# Fitting a nanobody to a HicA toxin

A loop tryptophan, next to an aspartate and an arginine, is the landmark of this site on the target, an addiction module toxin of the HicA family. The binder is a nanobody (VHH). All structures and outcomes here come from a structural model, so they are plausible predictions that no measurement has confirmed.

Target sequence: MKLPRDLSGRQAVQGLCRDWGYRVVHQQGSHIILQTEEPKHQRLAVPDHTVLRIGTLSSILRAVSQHKGVDRDALLKTFR

Starting binder: DVQLVESGGGLVQPGGSLRLSCAASGRTFILKVMGWFRQAPGKEREFIGAILLRSGIPYYALSEKGRFTISRDNSKNTLYLQMNSLRPEDTAVYYCAASRRVVLRKPSQVDYWGQGTLVTVSS

A model of the two together, with the target as the first chain:
């Protein structure tokens, strides 16, 4: 599936917190720092941009997909 | 506590279809994900897929080839597994599973199991 070119950092953060067990721990500059303890500890930085660059979105999806063991399409669906 | 009861298993010919149901009862509000596993004779329990109870978004094992669809009926606390184009190698006991955790992919992550329903695919 092609990655969206209009997804915001805030949309990604919302979906990650709502459905995938992340919480915002603080903001470091333009990046929102998320953390999860399931299945293991992981920190993740998401740029607080109105549109995420495709490379950045791809890196976020890969990190979450590998850590949570779920496919990228399911993740993307929860970001809307 | 939570109880899961599967139904819909049985004998089906190759190429056929079958829909399994899983009724959840009890303290179901503590669940975050429900899903399906199967166990063929002599093999370990294999993850098929799951559905996020908050969003209704399903996700599937990478080995799944799109023949199976997971859905649910919110009004009845019922999870479904639609199986199409069945093959003899799909013969297994199918288990409904549920977890209080946000992700379910392995047997060790399951908090509640159903008793299982047998699906036999044979000519």

Numbering is sequential along each chain and follows no antibody scheme. Each design makes swaps in the template, the best binder so far.

## Design 1

Problem: Binder Val102 in CDR3 rests on target Trp20 and hydrogen-bonds through its backbone to target Glu38, while binder Lys106 has no lasting contact. What do p.Val102Pro and p.Lys106Asn do?

Solution: The design ranks better and becomes the template. Pro102 lies against target Asp19, and Asn106 grazes target Pro39. In the binder's framework, the Tyr60 backbone bonds to target Asp71 and Leu62 meets target Gly69 and Val70, though some loop contacts disappear. The framework contacts may explain the gain, but neither swap can be credited alone.

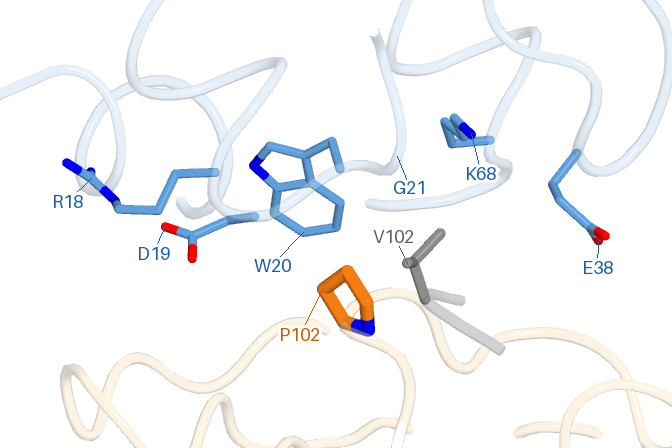
The p.Val102Pro swap, old side chain gray and new one orange, with target residues including Asp19, Trp20 and Glu38 in blue. In every panel, a dashed line is a polar contact in that particular model; the text counts only contacts that most of the models share.

## Design 2

Problem: Binder Ile57 in CDR2 sits against Ala74, Lys77 and Thr78 of a target helix. How does p.Ile57Gln fare?

Solution: Predicted affinity is lower, so the template stays. Gln57 still reaches target Lys77 and Thr78 but leaves Ala74. A polar amide probably suits that alanine's methyl group less than isoleucine does.

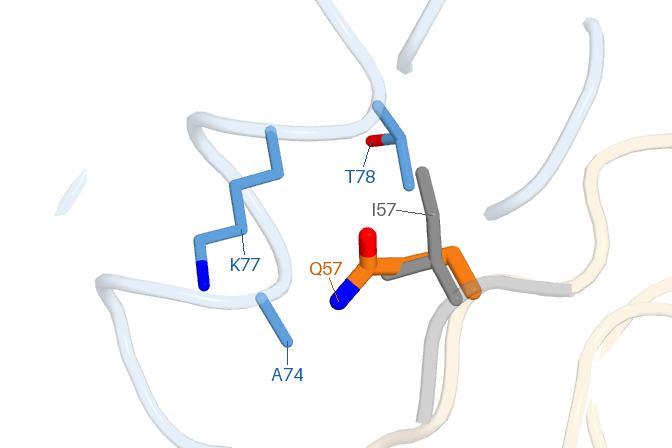
The p.Ile57Gln swap beside target Ala74, Lys77 and Thr78.

## Design 3

Problem: In CDR2, binder Arg54 touches the like-charged target Arg18, and binder Tyr59 covers target Trp20 and Val70. What follows from p.Arg54Lys with p.Tyr59Asn?

Solution: The pair ranks far worse and is dropped. The model cannot place the binder reliably, leaving no contacts to interpret. Losing the aromatic ring may matter, but either swap could be responsible.

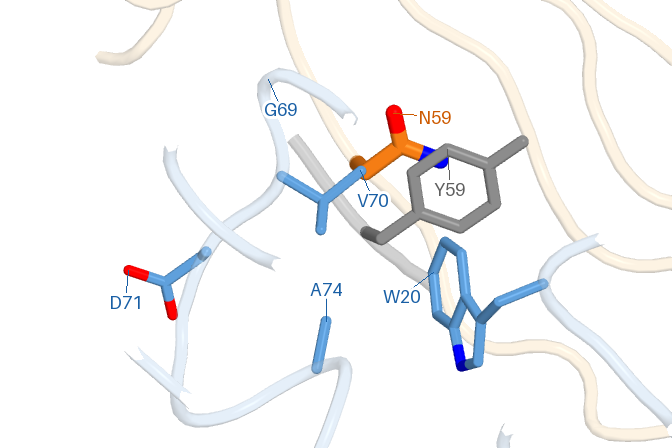
The p.Tyr59Asn swap with target residues including Trp20 and Val70.

## Design 4

Problem: Binder Gln109 in CDR3 hydrogen-bonds to target Glu38. What is the effect of p.Gln109His?

Solution: The swap is predicted to weaken binding and is not kept. His109 retains the bond and also presses against Glu38, but binder Arg105 loses its hydrogen bond to the backbone of target Gly69. The stiffer ring may nudge the rest of CDR3.

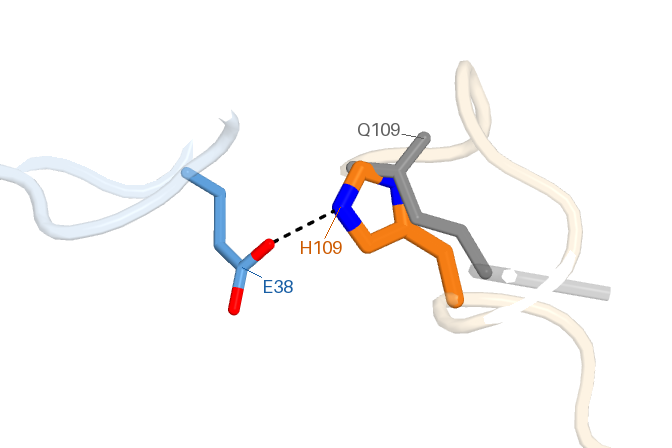
The p.Gln109His swap next to target Glu38.

## Design 5

Problem: Binder Leu52 in CDR2 leans on target Asp19, and binder Ile57 on target Ala74, Lys77 and Thr78. How do p.Leu52Phe and p.Ile57Leu compare with the template?

Solution: Predicted affinity is far lower, and both are discarded. No trustworthy arrangement of the complex emerges. Both positions remain hydrophobic, which suggests that size or branching matters at one or both.

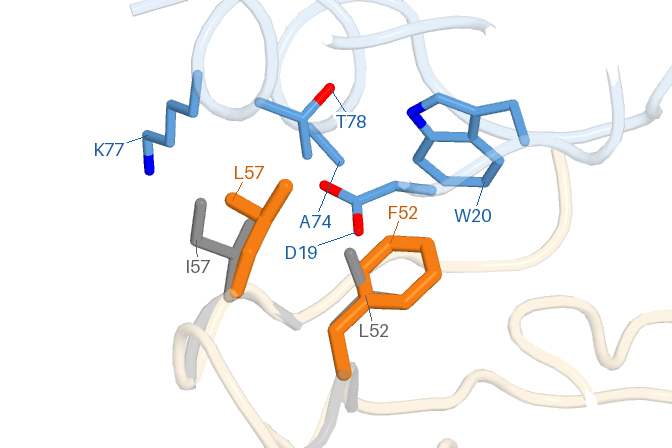
The p.Leu52Phe and p.Ile57Leu swaps overlaid on the template's pose, with target Asp19, Trp20, Ala74, Lys77 and Thr78.

## Design 6

Problem: Binder Arg54 lies against target Arg18, bringing positive charges close together. What does p.Arg54Lys do alone?

Solution: The design is predicted to bind far more weakly, so arginine stays. Lys54 still touches Arg18. Binder Pro102 leaves target Asp19, while new contacts include a hydrogen bond from binder Ser55 to that aspartate. Since the charge is unchanged, arginine's reach or its flat guanidinium group probably matters.

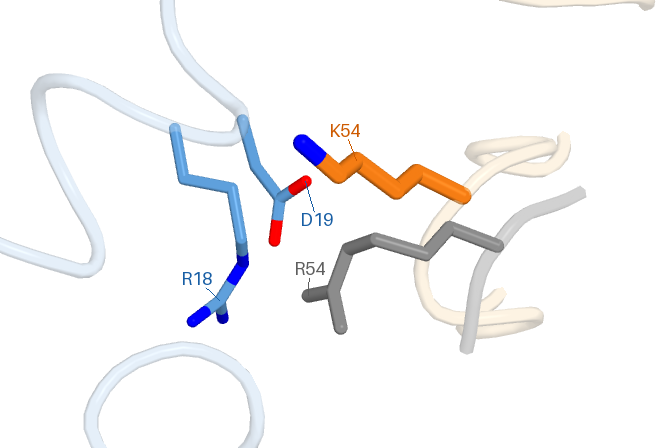
The p.Arg54Lys swap with target Arg18 and Asp19.

## Design 7

Problem: Binder Tyr59 contacts target Trp20 and Val70, and binder Pro102 contacts target Asp19. What happens with p.Tyr59Asn and p.Pro102Lys?

Solution: This design ranks far worse and is set aside. Its position on the target is uncertain. It shares Asn59 with Design 3, which casts suspicion on that small polar residue without isolating it.

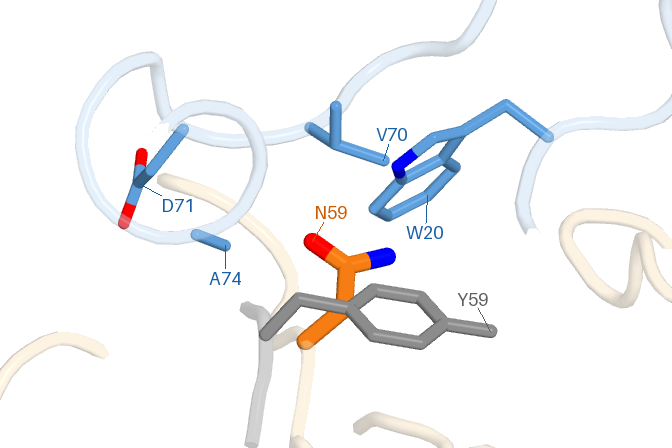
The p.Tyr59Asn swap near target Trp20, Val70, Asp71 and Ala74.

## Design 8

Problem: In the template's CDR3, Val103 rests against target Trp20. How does p.Val103Gly, which removes the side chain, fare?

Solution: Predicted affinity is higher, making this the new template. Gly103 forms a backbone-to-backbone hydrogen bond with target Asp19, although binder Gln109 loses its bond to target Glu38. Small, flexible glycine probably lets the loop approach in a way that branched valine hinders.

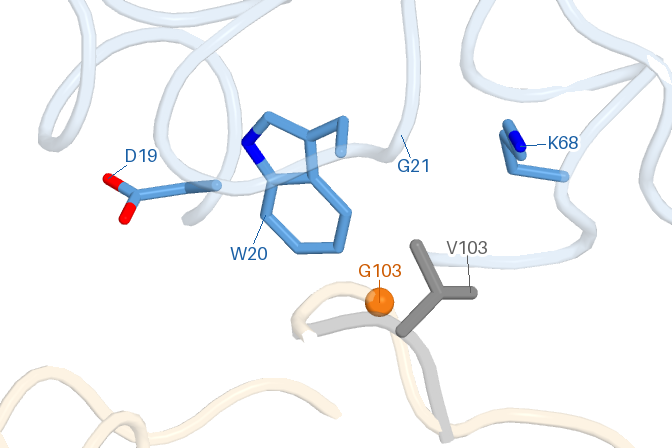
The p.Val103Gly swap with target Asp19, Trp20, Gly21 and Lys68.

## Design 9

Problem: Binder Gln109 now only brushes target Glu38. What does p.Gln109His do in this setting?

Solution: It ranks worse, and glutamine remains. His109 likewise just skims Glu38, but a salt bridge that the template makes between binder Arg54 and target Asp19 is gone. As in Design 4, the cost seems to arise elsewhere in the interface.

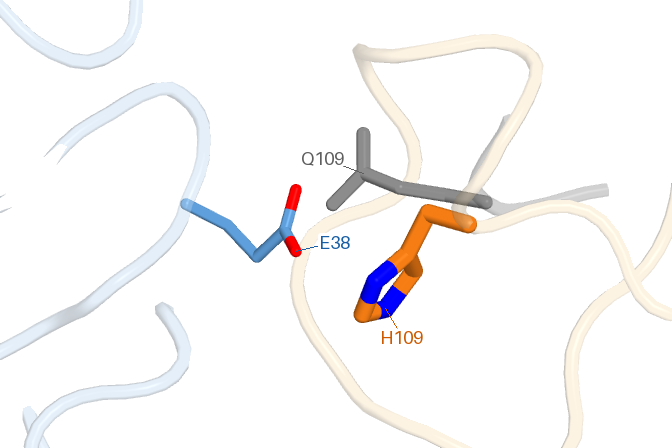
The p.Gln109His swap alongside target Glu38.

## Design 10

Problem: Binder Pro58 in CDR2 makes only glancing contact with target Ala74. What comes of p.Pro58Glu?

Solution: The swap is predicted to weaken binding greatly and is left behind. Glu58 has the same faint contact, but the backbones of binder Tyr60 and target Asp71 lose their hydrogen bond. Proline's rigid ring may hold this stretch in shape for that pairing.

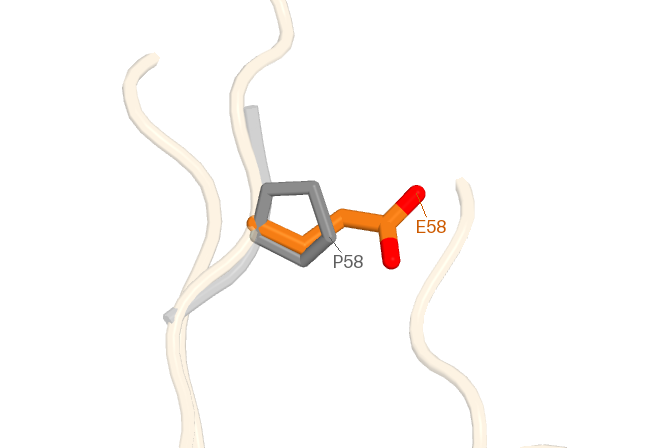
The p.Pro58Glu swap, with no target residue near enough to draw.

## Design 11

Problem: Binder Tyr59 lies on target Trp20 and Val70, while binder Ser108 in CDR3 has no stable contact. How do p.Tyr59Val and p.Ser108Pro perform?

Solution: Predicted affinity is much lower, and the template stands. Val59 keeps both partners and adds target Ala74, while Pro108 remains unengaged. Binder Gly103 and Arg105 lose their hydrogen bonds to target Asp19 and Gly69 respectively, though Arg105 gains packing. Either the smaller residue at 59 or the proline may displace CDR3.

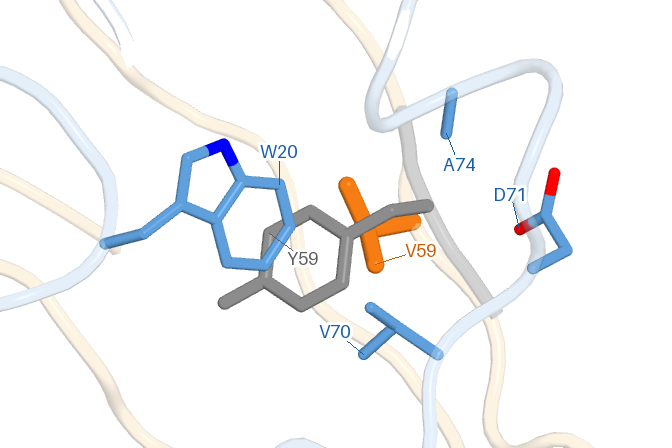
The p.Tyr59Val swap with target Trp20, Val70, Asp71 and Ala74.

## Design 12

Problem: Binder Arg54 touches target Arg18 and pairs with target Asp19, and binder Tyr59 covers target Trp20 and Val70. What do p.Arg54Tyr and p.Tyr59Pro bring?

Solution: The design ranks far worse, so neither carries forward. The model finds no convincing placement. Tyrosine cannot form the salt bridge and proline offers no aromatic face, so both could contribute.

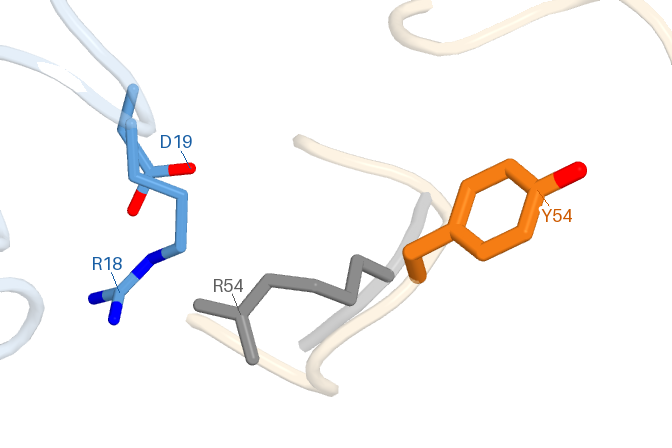
The p.Arg54Tyr swap superimposed on the template's pose, with target Arg18 and Asp19.

## Design 13

Problem: Binder Arg54 engages target Arg18 and Asp19, while binder Asn106 grazes target Pro39. What is the result of p.Arg54Met with p.Asn106Ile?

Solution: The pair is predicted to bind much more weakly and is dropped. Met54 touches Arg18 but cannot make the salt bridge, and Ile106 has no lasting contact. The backbone bonds from binder Tyr60 and Gly103 vanish, and gains such as a salt bridge from binder Arg101 to target Glu38 do not compensate. Pairing with Asp19 may outweigh repulsion from Arg18, though the second swap clouds that inference.

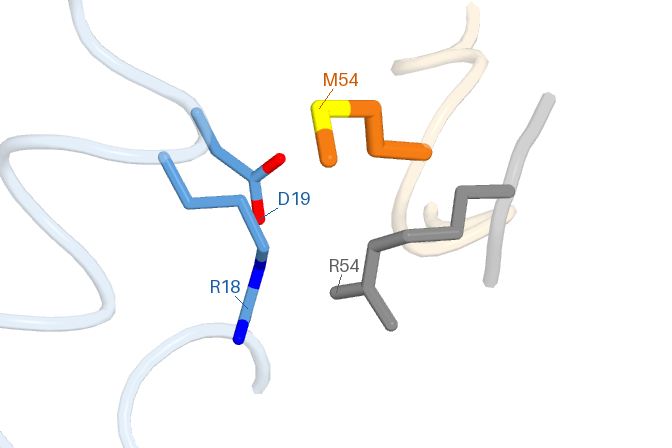
The p.Arg54Met swap beside target Arg18 and Asp19.

## Design 14

Problem: Neither binder Val33 in CDR1 nor binder Pro107 in CDR3 consistently touches the target. What do p.Val33Ser and p.Pro107Asp do?

Solution: Predicted affinity is far higher, and both join the template. Neither new residue makes a lasting target contact. Binder Arg105 settles against target Gly69 and Val70, while binder Gly103 loses its bond to target Asp19. The contacts do not explain so large a gain, though one or both swaps may reshape CDR3.

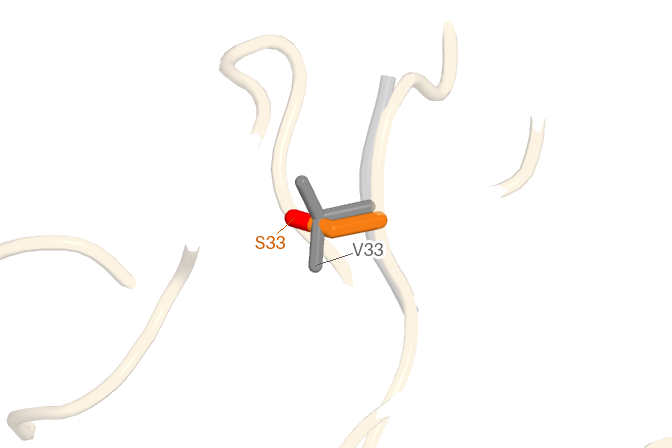
The p.Val33Ser swap, with no target residue within drawing range.

## Design 15

Problem: Binder Ile57 meets target Ala74, Lys77 and Thr78, and binder Tyr59 meets target Trp20 and Val70. How do p.Ile57Trp and p.Tyr59Lys fare?

Solution: They rank far worse, leaving the template unchanged. The complex cannot be modelled with confidence. Tryptophan may crowd the helix, and lysine may bring charge onto a nonpolar patch.

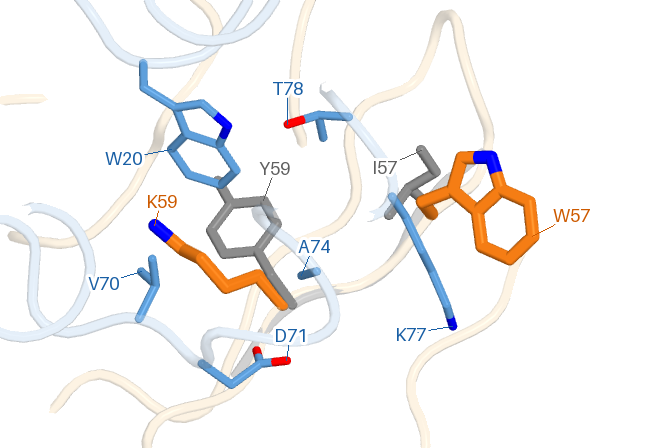
The p.Ile57Trp and p.Tyr59Lys swaps overlaid on the template's pose, with target residues including Trp20, Val70, Ala74 and Thr78.

## Design 16

Problem: Binder Gly103 now lightly touches target Asp19 and Trp20, and binder Asn106 skims target Glu38 and Pro39. What follows from p.Gly103Thr and p.Asn106Gln?

Solution: The design is predicted to bind more weakly and is not kept. Thr103 additionally brushes target Gly21, Gln106 grazes only Pro39, and binder Arg105 leaves target Val70. Threonine is branched like valine and may similarly constrain the loop, but its effect is not isolated.

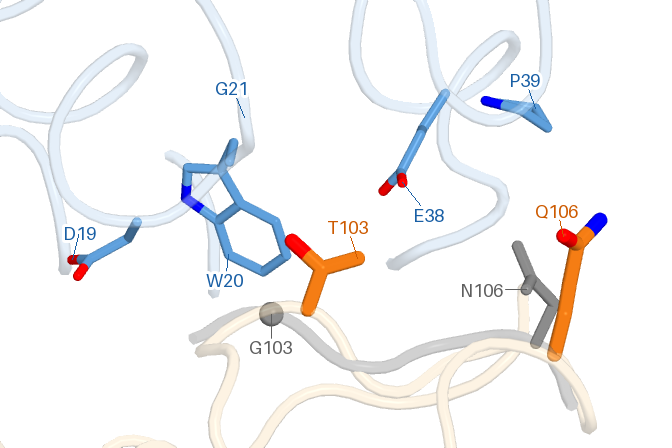
The p.Gly103Thr and p.Asn106Gln swaps with target Asp19, Trp20, Gly21, Glu38 and Pro39.

## What this target wants

Design 14 is the best overall, ranking far better than the start with a confidently predicted interface. It carries p.Val33Ser, p.Val102Pro, p.Val103Gly, p.Lys106Asn and p.Pro107Asp.

Final binder: DVQLVESGGGLVQPGGSLRLSCAASGRTFILKSMGWFRQAPGKEREFIGAILLRSGIPYYALSEKGRFTISRDNSKNTLYLQMNSLRPEDTAVYYCAASRRPGLRNDSQVDYWGQGTLVTVSS

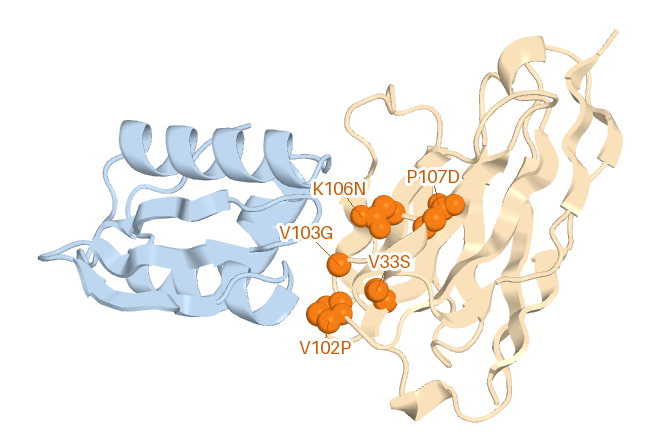
The whole final complex, target pale blue and binder pale orange, with side chains that differ from the start as orange spheres.

The predictions favor keeping the binder's CDR2 intact: arginine at 54 for target Arg18 and Asp19, branched hydrophobic isoleucine at 57 for the helix, and rigid proline at 58. They also appear to favor leucine at 52 against target Asp19 and aromatic tyrosine at 59 over target Trp20 and Val70, although these positions change only in paired swaps. Binder Tyr60 bonds through its backbone to target Asp71, while binder Leu62 and Arg105 cover target Gly69 and Val70; alternatives there are untested.

In CDR3, the predictions favor glycine at 103 and glutamine over histidine at 109. Binder Pro102 with Asn106, and Ser33 with Asp107, are supported only as pairs. The predictions argue against branched side chains at 103, a polar amide at 57 and glutamate at 58, and against assuming that a conservative swap, such as lysine at 54, is harmless.